Side-chain replacements in a nanobody directed at a Maleae TIR domain

A surface that mixes exposed hydrocarbon with acidic and basic groups poses a double problem: a binder must cover the nonpolar parts while leaving no charge buried without a partner. Such a site lies on the target here, a TIR domain-containing protein from Maleae. All structures and effects described come from computation, not measurement.

Target sequence: MYTPCSKYDVFLSFRGETRKGITDHLYCTLKDNKFNVFLDEDELTRGDAITEKLKQAIEGSRLAAIMFSKGYAESRWCLEELVEIMECRRTLGQLVFPIFYDVDPSDVRHQTGSFATAFKNHKQKFNEGVVRSWRNALNTAAGLSGEDFRVTDG

Starting nanobody: QVQLQESGGGLVQAGGSLRLSCAASGSISSFDFMGWYRQAPGKQRELLASIFSGGDTLYADSVKDRFTISRDNAKNTVYLQINSLKPEDTAVYYCNSFKFSRGAPPDNYWGQGTQVTVSS

Folding the sequences together gives this model.
């Protein structure tokens, strides 16, 4: 199990709408705690696949932290990042830390609630193989140990 | 209102070892991250070792062969074993913990530090 060569301590995966709120707070806290953090503020705008730069950043990180929020699965960019993160975990043994910000982990795991709506749209736009890969990545990530924000009574 | 208290520092000869302790006033199993840092006079604080809630650890390259982080959840204590000490390791050593919070900055707590002085 290892990350043999690390350029970053943390790769931070998030939905862009959380950038100025909870994700910025996390980023600042991690930087203040001296973690070397990759935070890609440029969104994929021109193609259907993540860039080689992004793949290298994920592969070169000791840990990937995933900020699951209600809008996370609406972004194909986030879902493609997630697939790559989970592949790096499988092949390289990298650590993955899912964070459930105001979402129920079971909704992420089973793509219900706000996640169901995103996948209704994706099934209409993308082939079944791609959609299946996104669902599998969410299911696997939600099954990992991680911090669940405010879902104790729900 | 979690308080962290470091102990176990002191004066030690080069080549020696110390075990630093960080006792928490609350359950350490509730934190997402706990870490050990140090700050030498005139230098920026640096992260040495981290332990996450799932038990995984990370180390700075400069210390990974000499330092070991561990925890005892029953005692609410995190430890740093520091071996093969050099005068360059002289610093105040700090314990840190944090936990993610909804809609707010993470809860991020620091201890007051324990001095480690390594004589040649």
């Amino acid at each position: 199990m290892y990350t043999p060569c690390s350029k970053y301590d943390v790769f931070l995966s998030f939905r862009g709408e959380t950038r100025k709120g909870i994700t910025d707070h996390l980023y600042c806290t991690l930087k203040d705690n001296k973690f070397n953090v990759f935070l890609d503020e440029d969104e994929l705008t021109r193609g259907d696949a993540i860039t080689e730069k992004l793949k290298q950043a994920i592969e070169g990180s000791r840990l990937a932290a995933i900020m699951f929020s209600k809008g996370y699965a609406e972004s194909r960019w986030c879902l493609e990042e997630l697939v790559e993160i989970m592949e790096c975990r499988r092949t390289l043994g990298q650590l993955v830390f899912p964070i459930f910000y105001d979402v129920d982990p079971s909704d992420v795991r089973h793509q219900t609630g706000s996640f169901a709506t995103a996948f209704k749209n994706h099934k209409q736009k993308f082939n079944e193989g791609v959609v299946r890969s996104w669902r599998n990545a969410l299911n696997t990530a939600a099954g990992l140990s991680g911090e669940d924000f405010r879902v104790t009574d729900g | 209102q979690v308080q962290l208290q470091e102990s176990g520092g002191g004066l030690v000869q080069a080549g020696g070892s110390l075990r630093l302790s960080c006792a928490a006033s609350g359950s350490i199993s509730s934190f997402d991250f706990m870490g050990w840092y140090r700050q030498a006079p005139g230098k920026q604080r640096e992260l040495l070792a981290s332990i996450f809630s799932g038990g995984d650890t990370l180390y700075a390259d400069s210390v990974k062969d000499r330092f070991t982080i561990s925890r005892d959840n029953a005692k609410n204590t995190v430890y740093l074993q520091i071996n093969s000490l050099k005068p360059e390791d002289t610093a105040v050593y700090y314990c840190n913990s944090f936990k993610f919070s909804r809609g707010a900055p993470p809860d991020n707590y620091w201890g007051q530090g324990t001095q480690v002085t390594v004589s040649s």

Numbering is sequential along each chain, not by an antibody scheme. Residues belong to the binder unless labelled as the target's. Each trial modifies the best design so far, called the template, and is compared with it.

Trial 1 combines F52Y in CDR2 with R102G in CDR3. Predicted binding strength is far lower than for the template, and the pair is discarded. In the template, F52 rests against target L63, while R102 lies on target Y101 and forms a salt bridge with target D102. The variant cannot be placed reliably, so the added hydroxyl and the deleted charge are both suspects.

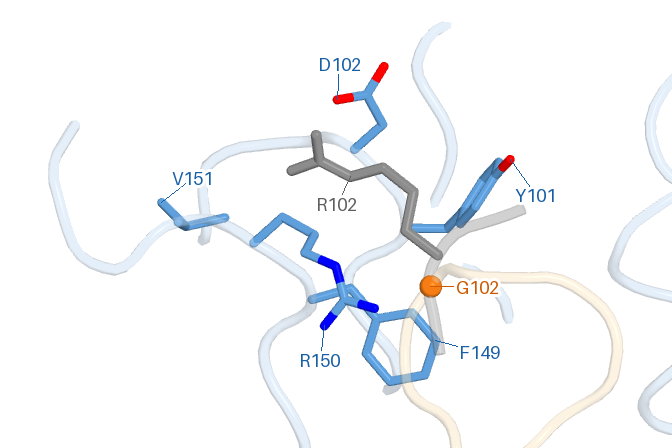
R102G laid onto the earlier pose near target Y101, D102 and F149, with the old side chain gray, the new one orange and target residues blue. Each close-up shows one of several predicted models, with close polar atoms joined by dashes; some don't hold up in repeat predictions, and the text doesn't count them.

Following A104P in CDR3, trial 2, the binder is expected to bind much more tightly, and it becomes the template. Alanine only grazes target I22 and H25, whereas proline packs against target H25 and may also stiffen the loop. P105 leaves that histidine, but F52 gains target F97, and F98 gains target N33 and F35.

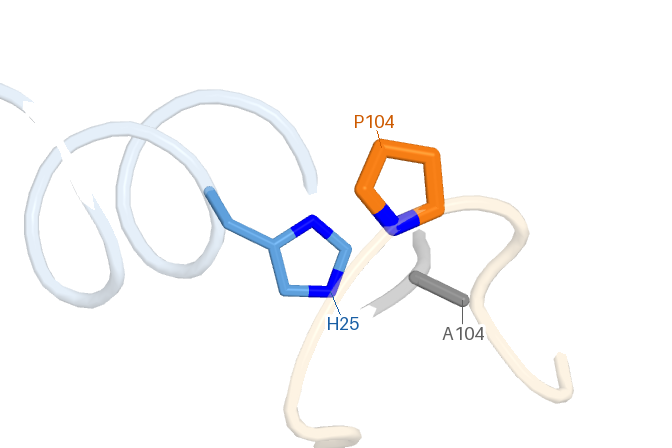
A104P beside target H25, with the old binder laid onto the new pose.

Trial 3 examines D107G in CDR3. Modelled binding is greatly diminished, and aspartate stays. Neither residue makes steady contact with the target, yet F98 loses target N33 and F35, and F100 loses target L30. Glycine's flexibility may unsettle the loop that presents these rings.

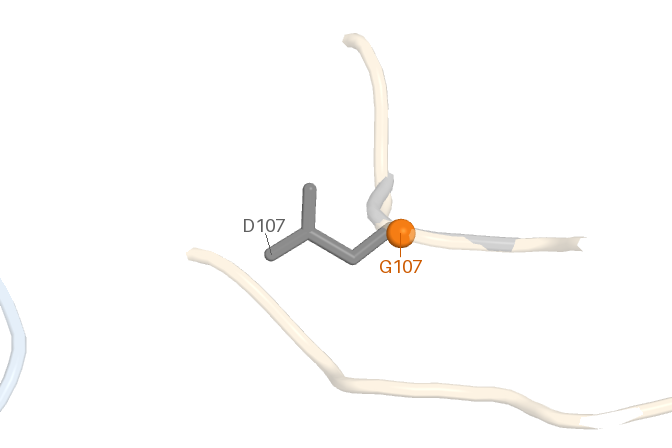
D107G, with no target residue close enough to be drawn.

In silico, trial 4, with F33I in CDR1 and P106A in CDR3, should raise affinity, and both are carried forward. Isoleucine preserves the nonpolar contact with target F35, which S50 now also touches. Alanine merely brushes target H25 and T29, where proline packed on the histidine. These contacts do not clearly explain the gain or assign it to either replacement.

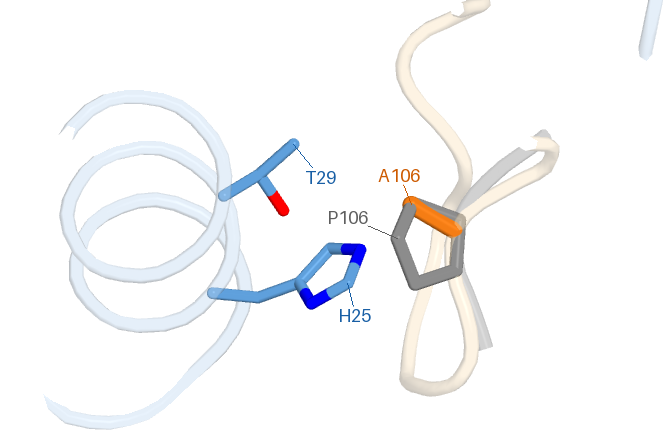
P106A beside target H25 and T29.

What F52S produces in trial 5 is far weaker predicted binding, so it is dropped. The phenyl ring spans target L63 and F97, and with serine no dependable pose emerges. A small polar side chain presumably cannot cover this hydrophobic patch.

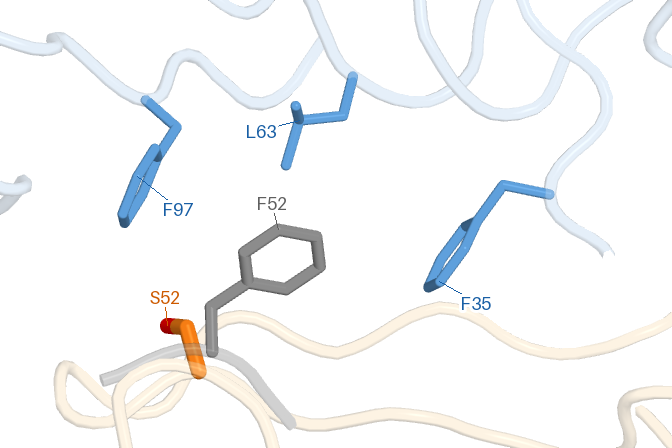
F52S laid onto the earlier pose near target F35, L63 and F97.

For trial 6, S53K in CDR2 with S101T in CDR3, computed binding strength is higher, giving a new template. S53 scarcely reaches the target, but lysine forms a salt bridge with target E147 and a hydrogen bond to the backbone of target G146. Neighboring G54 gains a backbone hydrogen bond to target S145. Threonine keeps serine's hydrogen bonds to target H25. The new charge pair is a plausible cause, though the lysine is not tested alone.

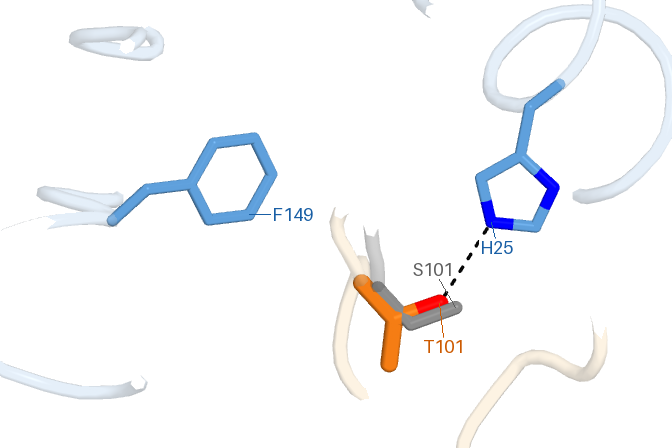
S101T near target H25 and F149.

Following D32Y in CDR1 and S50N in CDR2, trial 7, the binder is predicted to bind less tightly, and the template stands. Tyrosine removes a like charge from beside target E147, but it also gives up aspartate's packing on target F97 and E147 and finds no steady partner. N50 still touches target F35, while I33 loses it. The lost packing may outweigh the relief of repulsion.

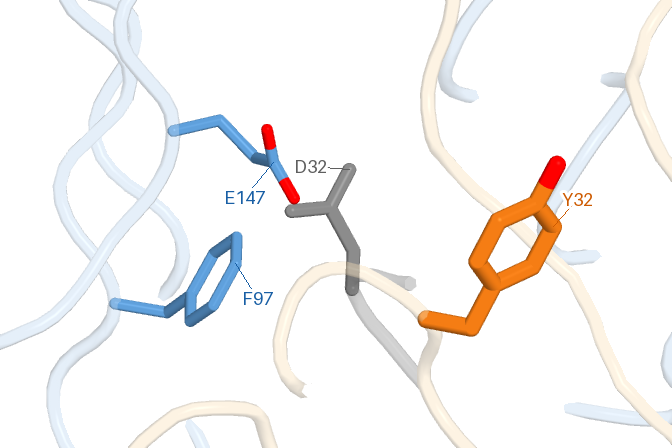
D32Y near target F97 and E147.

Trial 8 examines K53S with R102G. Predicted binding is sharply diminished, and neither is kept. Serine forfeits the lysine's bonds to target G146 and E147. Glycine forfeits the arginine's salt bridges with target D102 and D153 and its packing on target F149. Both positive charges facing this acidic region vanish together, which probably explains the loss.

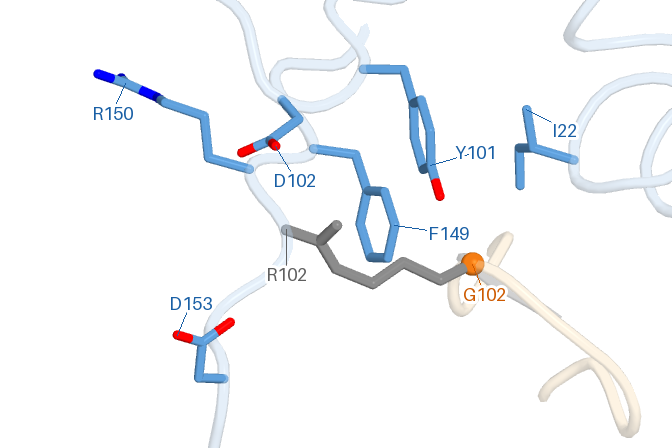
R102G near target D102, F149 and D153.

In silico, D56N in CDR2, trial 9, should lower affinity greatly, and it is set aside. Both side chains lie against target L95, so the local contact offers little explanation. Nearby, K53 and G54 lose their hydrogen bonds to target G146 and S145, and L58 moves from target L95 to L63, suggesting a shift of the loop.

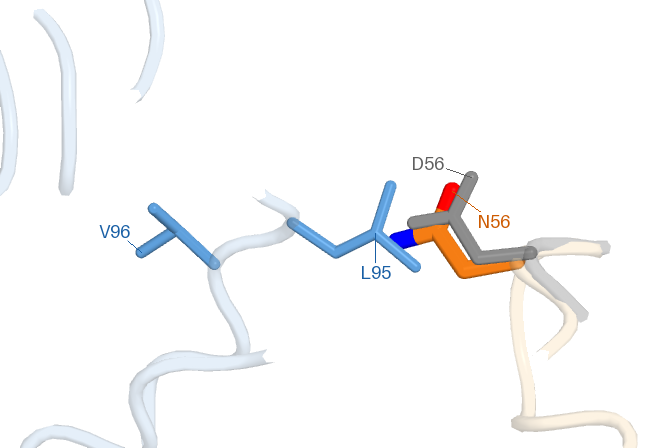
D56N beside target L95 and V96.

What F52E and R102H produce in trial 10 is much weaker modelled binding, and the template is unchanged. No credible pose is found. Glutamate would bring a charge to nonpolar target L63 and F97, while histidine, shorter than arginine and mostly neutral, is a poor partner for target D102 and D153. Either could be responsible.

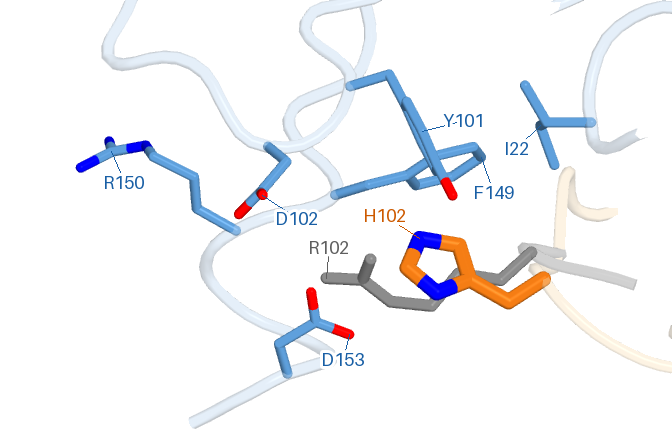
R102H near target D102, F149 and D153.

For trial 11, which joins F52I, G54E and D56E in CDR2 with N108D in CDR3, predicted binding strength is far lower, and all are rejected. The variant has no well-defined pose. It removes the ring from target L63 and F97, lengthens the acid at target L95, and adds acids where G54 bonds to target S145 and N108 to target N33. Their separate effects are unknown.

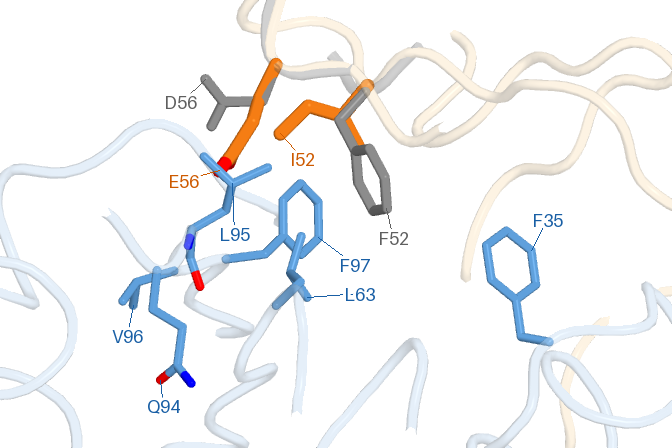
F52I and D56E laid onto the earlier pose near target F35, L63, L95 and F97.

Following D32S, D56N, T57I and G103S, trial 12, the binder is expected to bind more tightly, and all four enter the template. In CDR1, S32 hydrogen-bonds to target E147, replacing a like-charge encounter. In CDR2, N56 packs on target L63 and L95 and bonds to the backbone of target V96, while I57, like threonine, hardly meets target L95. In CDR3, S103 retains a backbone hydrogen bond to target H25. Because D56N alone is unfavorable in trial 9, either its effect depends on context or the other replacements outweigh it.

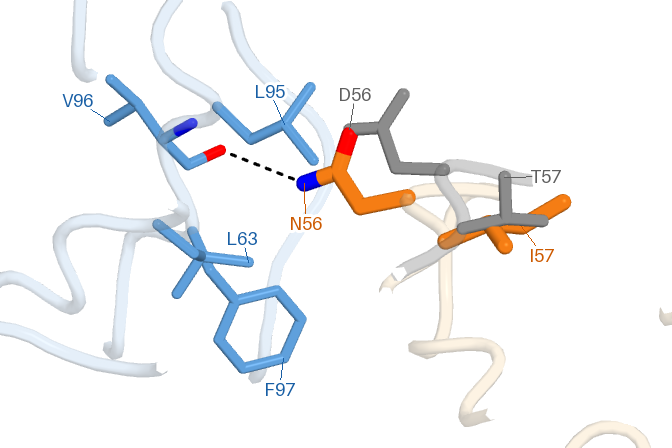
D56N and T57I near target L63, L95, V96 and F97.

Trial 13 examines L58D in CDR2 with F98Y, R102G and P104I in CDR3. Computed binding is severely diminished, and none is retained. In the template, L58 lies against target R62 and L63, F98 against target T29, L30, N33 and F35, and P104 against target H25, while R102 bridges target D102 and D153. With so many contacts altered and no trustworthy pose, no single cause can be identified.

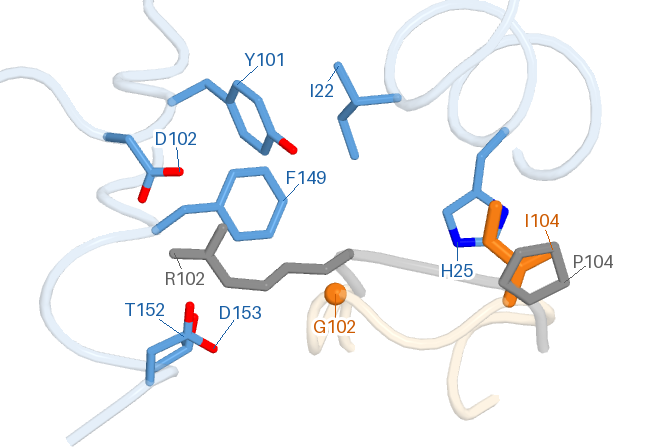
R102G and P104I laid onto the earlier pose near target H25, D102, F149 and D153.

In silico, trial 14, with S50T in CDR2 and N96I in CDR3, should lower affinity, so the template remains. Position 50 still packs on target F35, and position 96 still only skims target N33. However, A106 loses target T29, and N108 loses its hydrogen bond to target N33. The branched side chains may displace CDR3 indirectly.

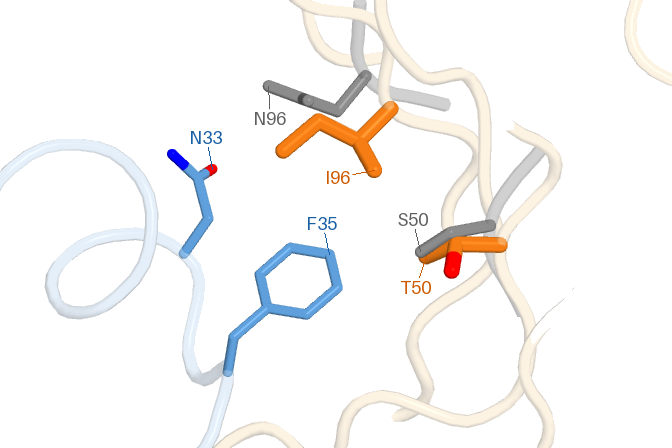
S50T and N96I near target N33 and F35.

What S32D and I33K produce in trial 15 is far weaker predicted binding, and both are discarded. The complex has no reliable pose. Aspartate would restore a negative charge beside target E147, and lysine would put a charge where isoleucine meets target F35. Earlier templates hold a pose with D32, which points toward the lysine without isolating it.

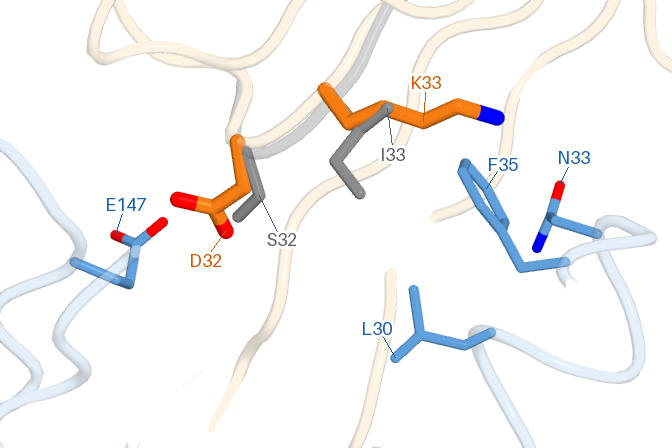
I33K and S32D laid onto the earlier pose near target F35 and E147.

For trial 16, S32Y with A106N, modelled binding strength is lower, and the pair is not adopted. N106 keeps the packing on target T29 and adds hydrogen bonds to target H25 and T29. Tyrosine, however, loses serine's bond to target E147 and again makes no steady contact. K53 also loses its salt bridge and I33 leaves target F35, losses that may exceed the gains.

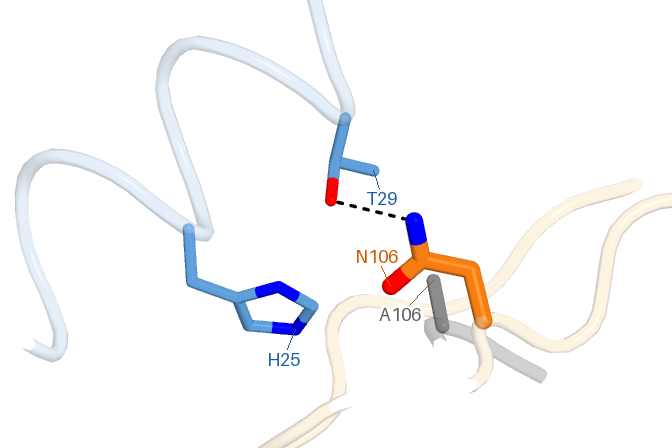
A106N beside target H25 and T29.

The best design is that of trial 12, carrying D32S, F33I, S53K, D56N, T57I, S101T, G103S, A104P and P106A. It is predicted to bind far more tightly than the starting nanobody, with a confidently modelled interface.

Final sequence: QVQLQESGGGLVQAGGSLRLSCAASGSISSFSIMGWYRQAPGKQRELLASIFKGGNILYADSVKDRFTISRDNAKNTVYLQINSLKPEDTAVYYCNSFKFTRSPPADNYWGQGTQVTVSS

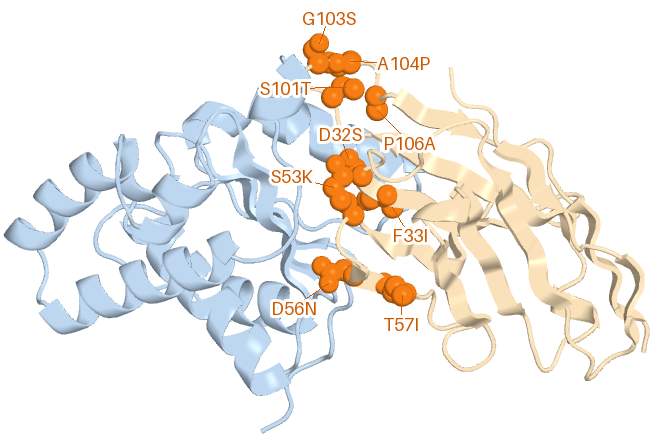
The final complex, with the target pale blue, the binder pale orange and side chains that differ from the start as orange spheres.

The predictions favor nonpolar cover at the center of this site: phenylalanine at 52 over target F35, L63 and F97, a hydrophobic residue at 33 against target F35, and F98 and F100 along the target helix bearing T29 and L30. Proline at 104 suits target H25. Around this core, the favored design offers K53 and a small hydrogen-bond donor at 32 to target E147, and R102 to target D102 and D153, although these are never tested singly. Framework Y37 and D61 add polar links to target N33 and R62. The predictions argue against serine at 52 and glycine at 107. With less certainty, because other replacements accompany them, they also disfavor other substitutes for F52, loss of R102, tyrosine at 32, lysine at 33 and larger side chains at 50.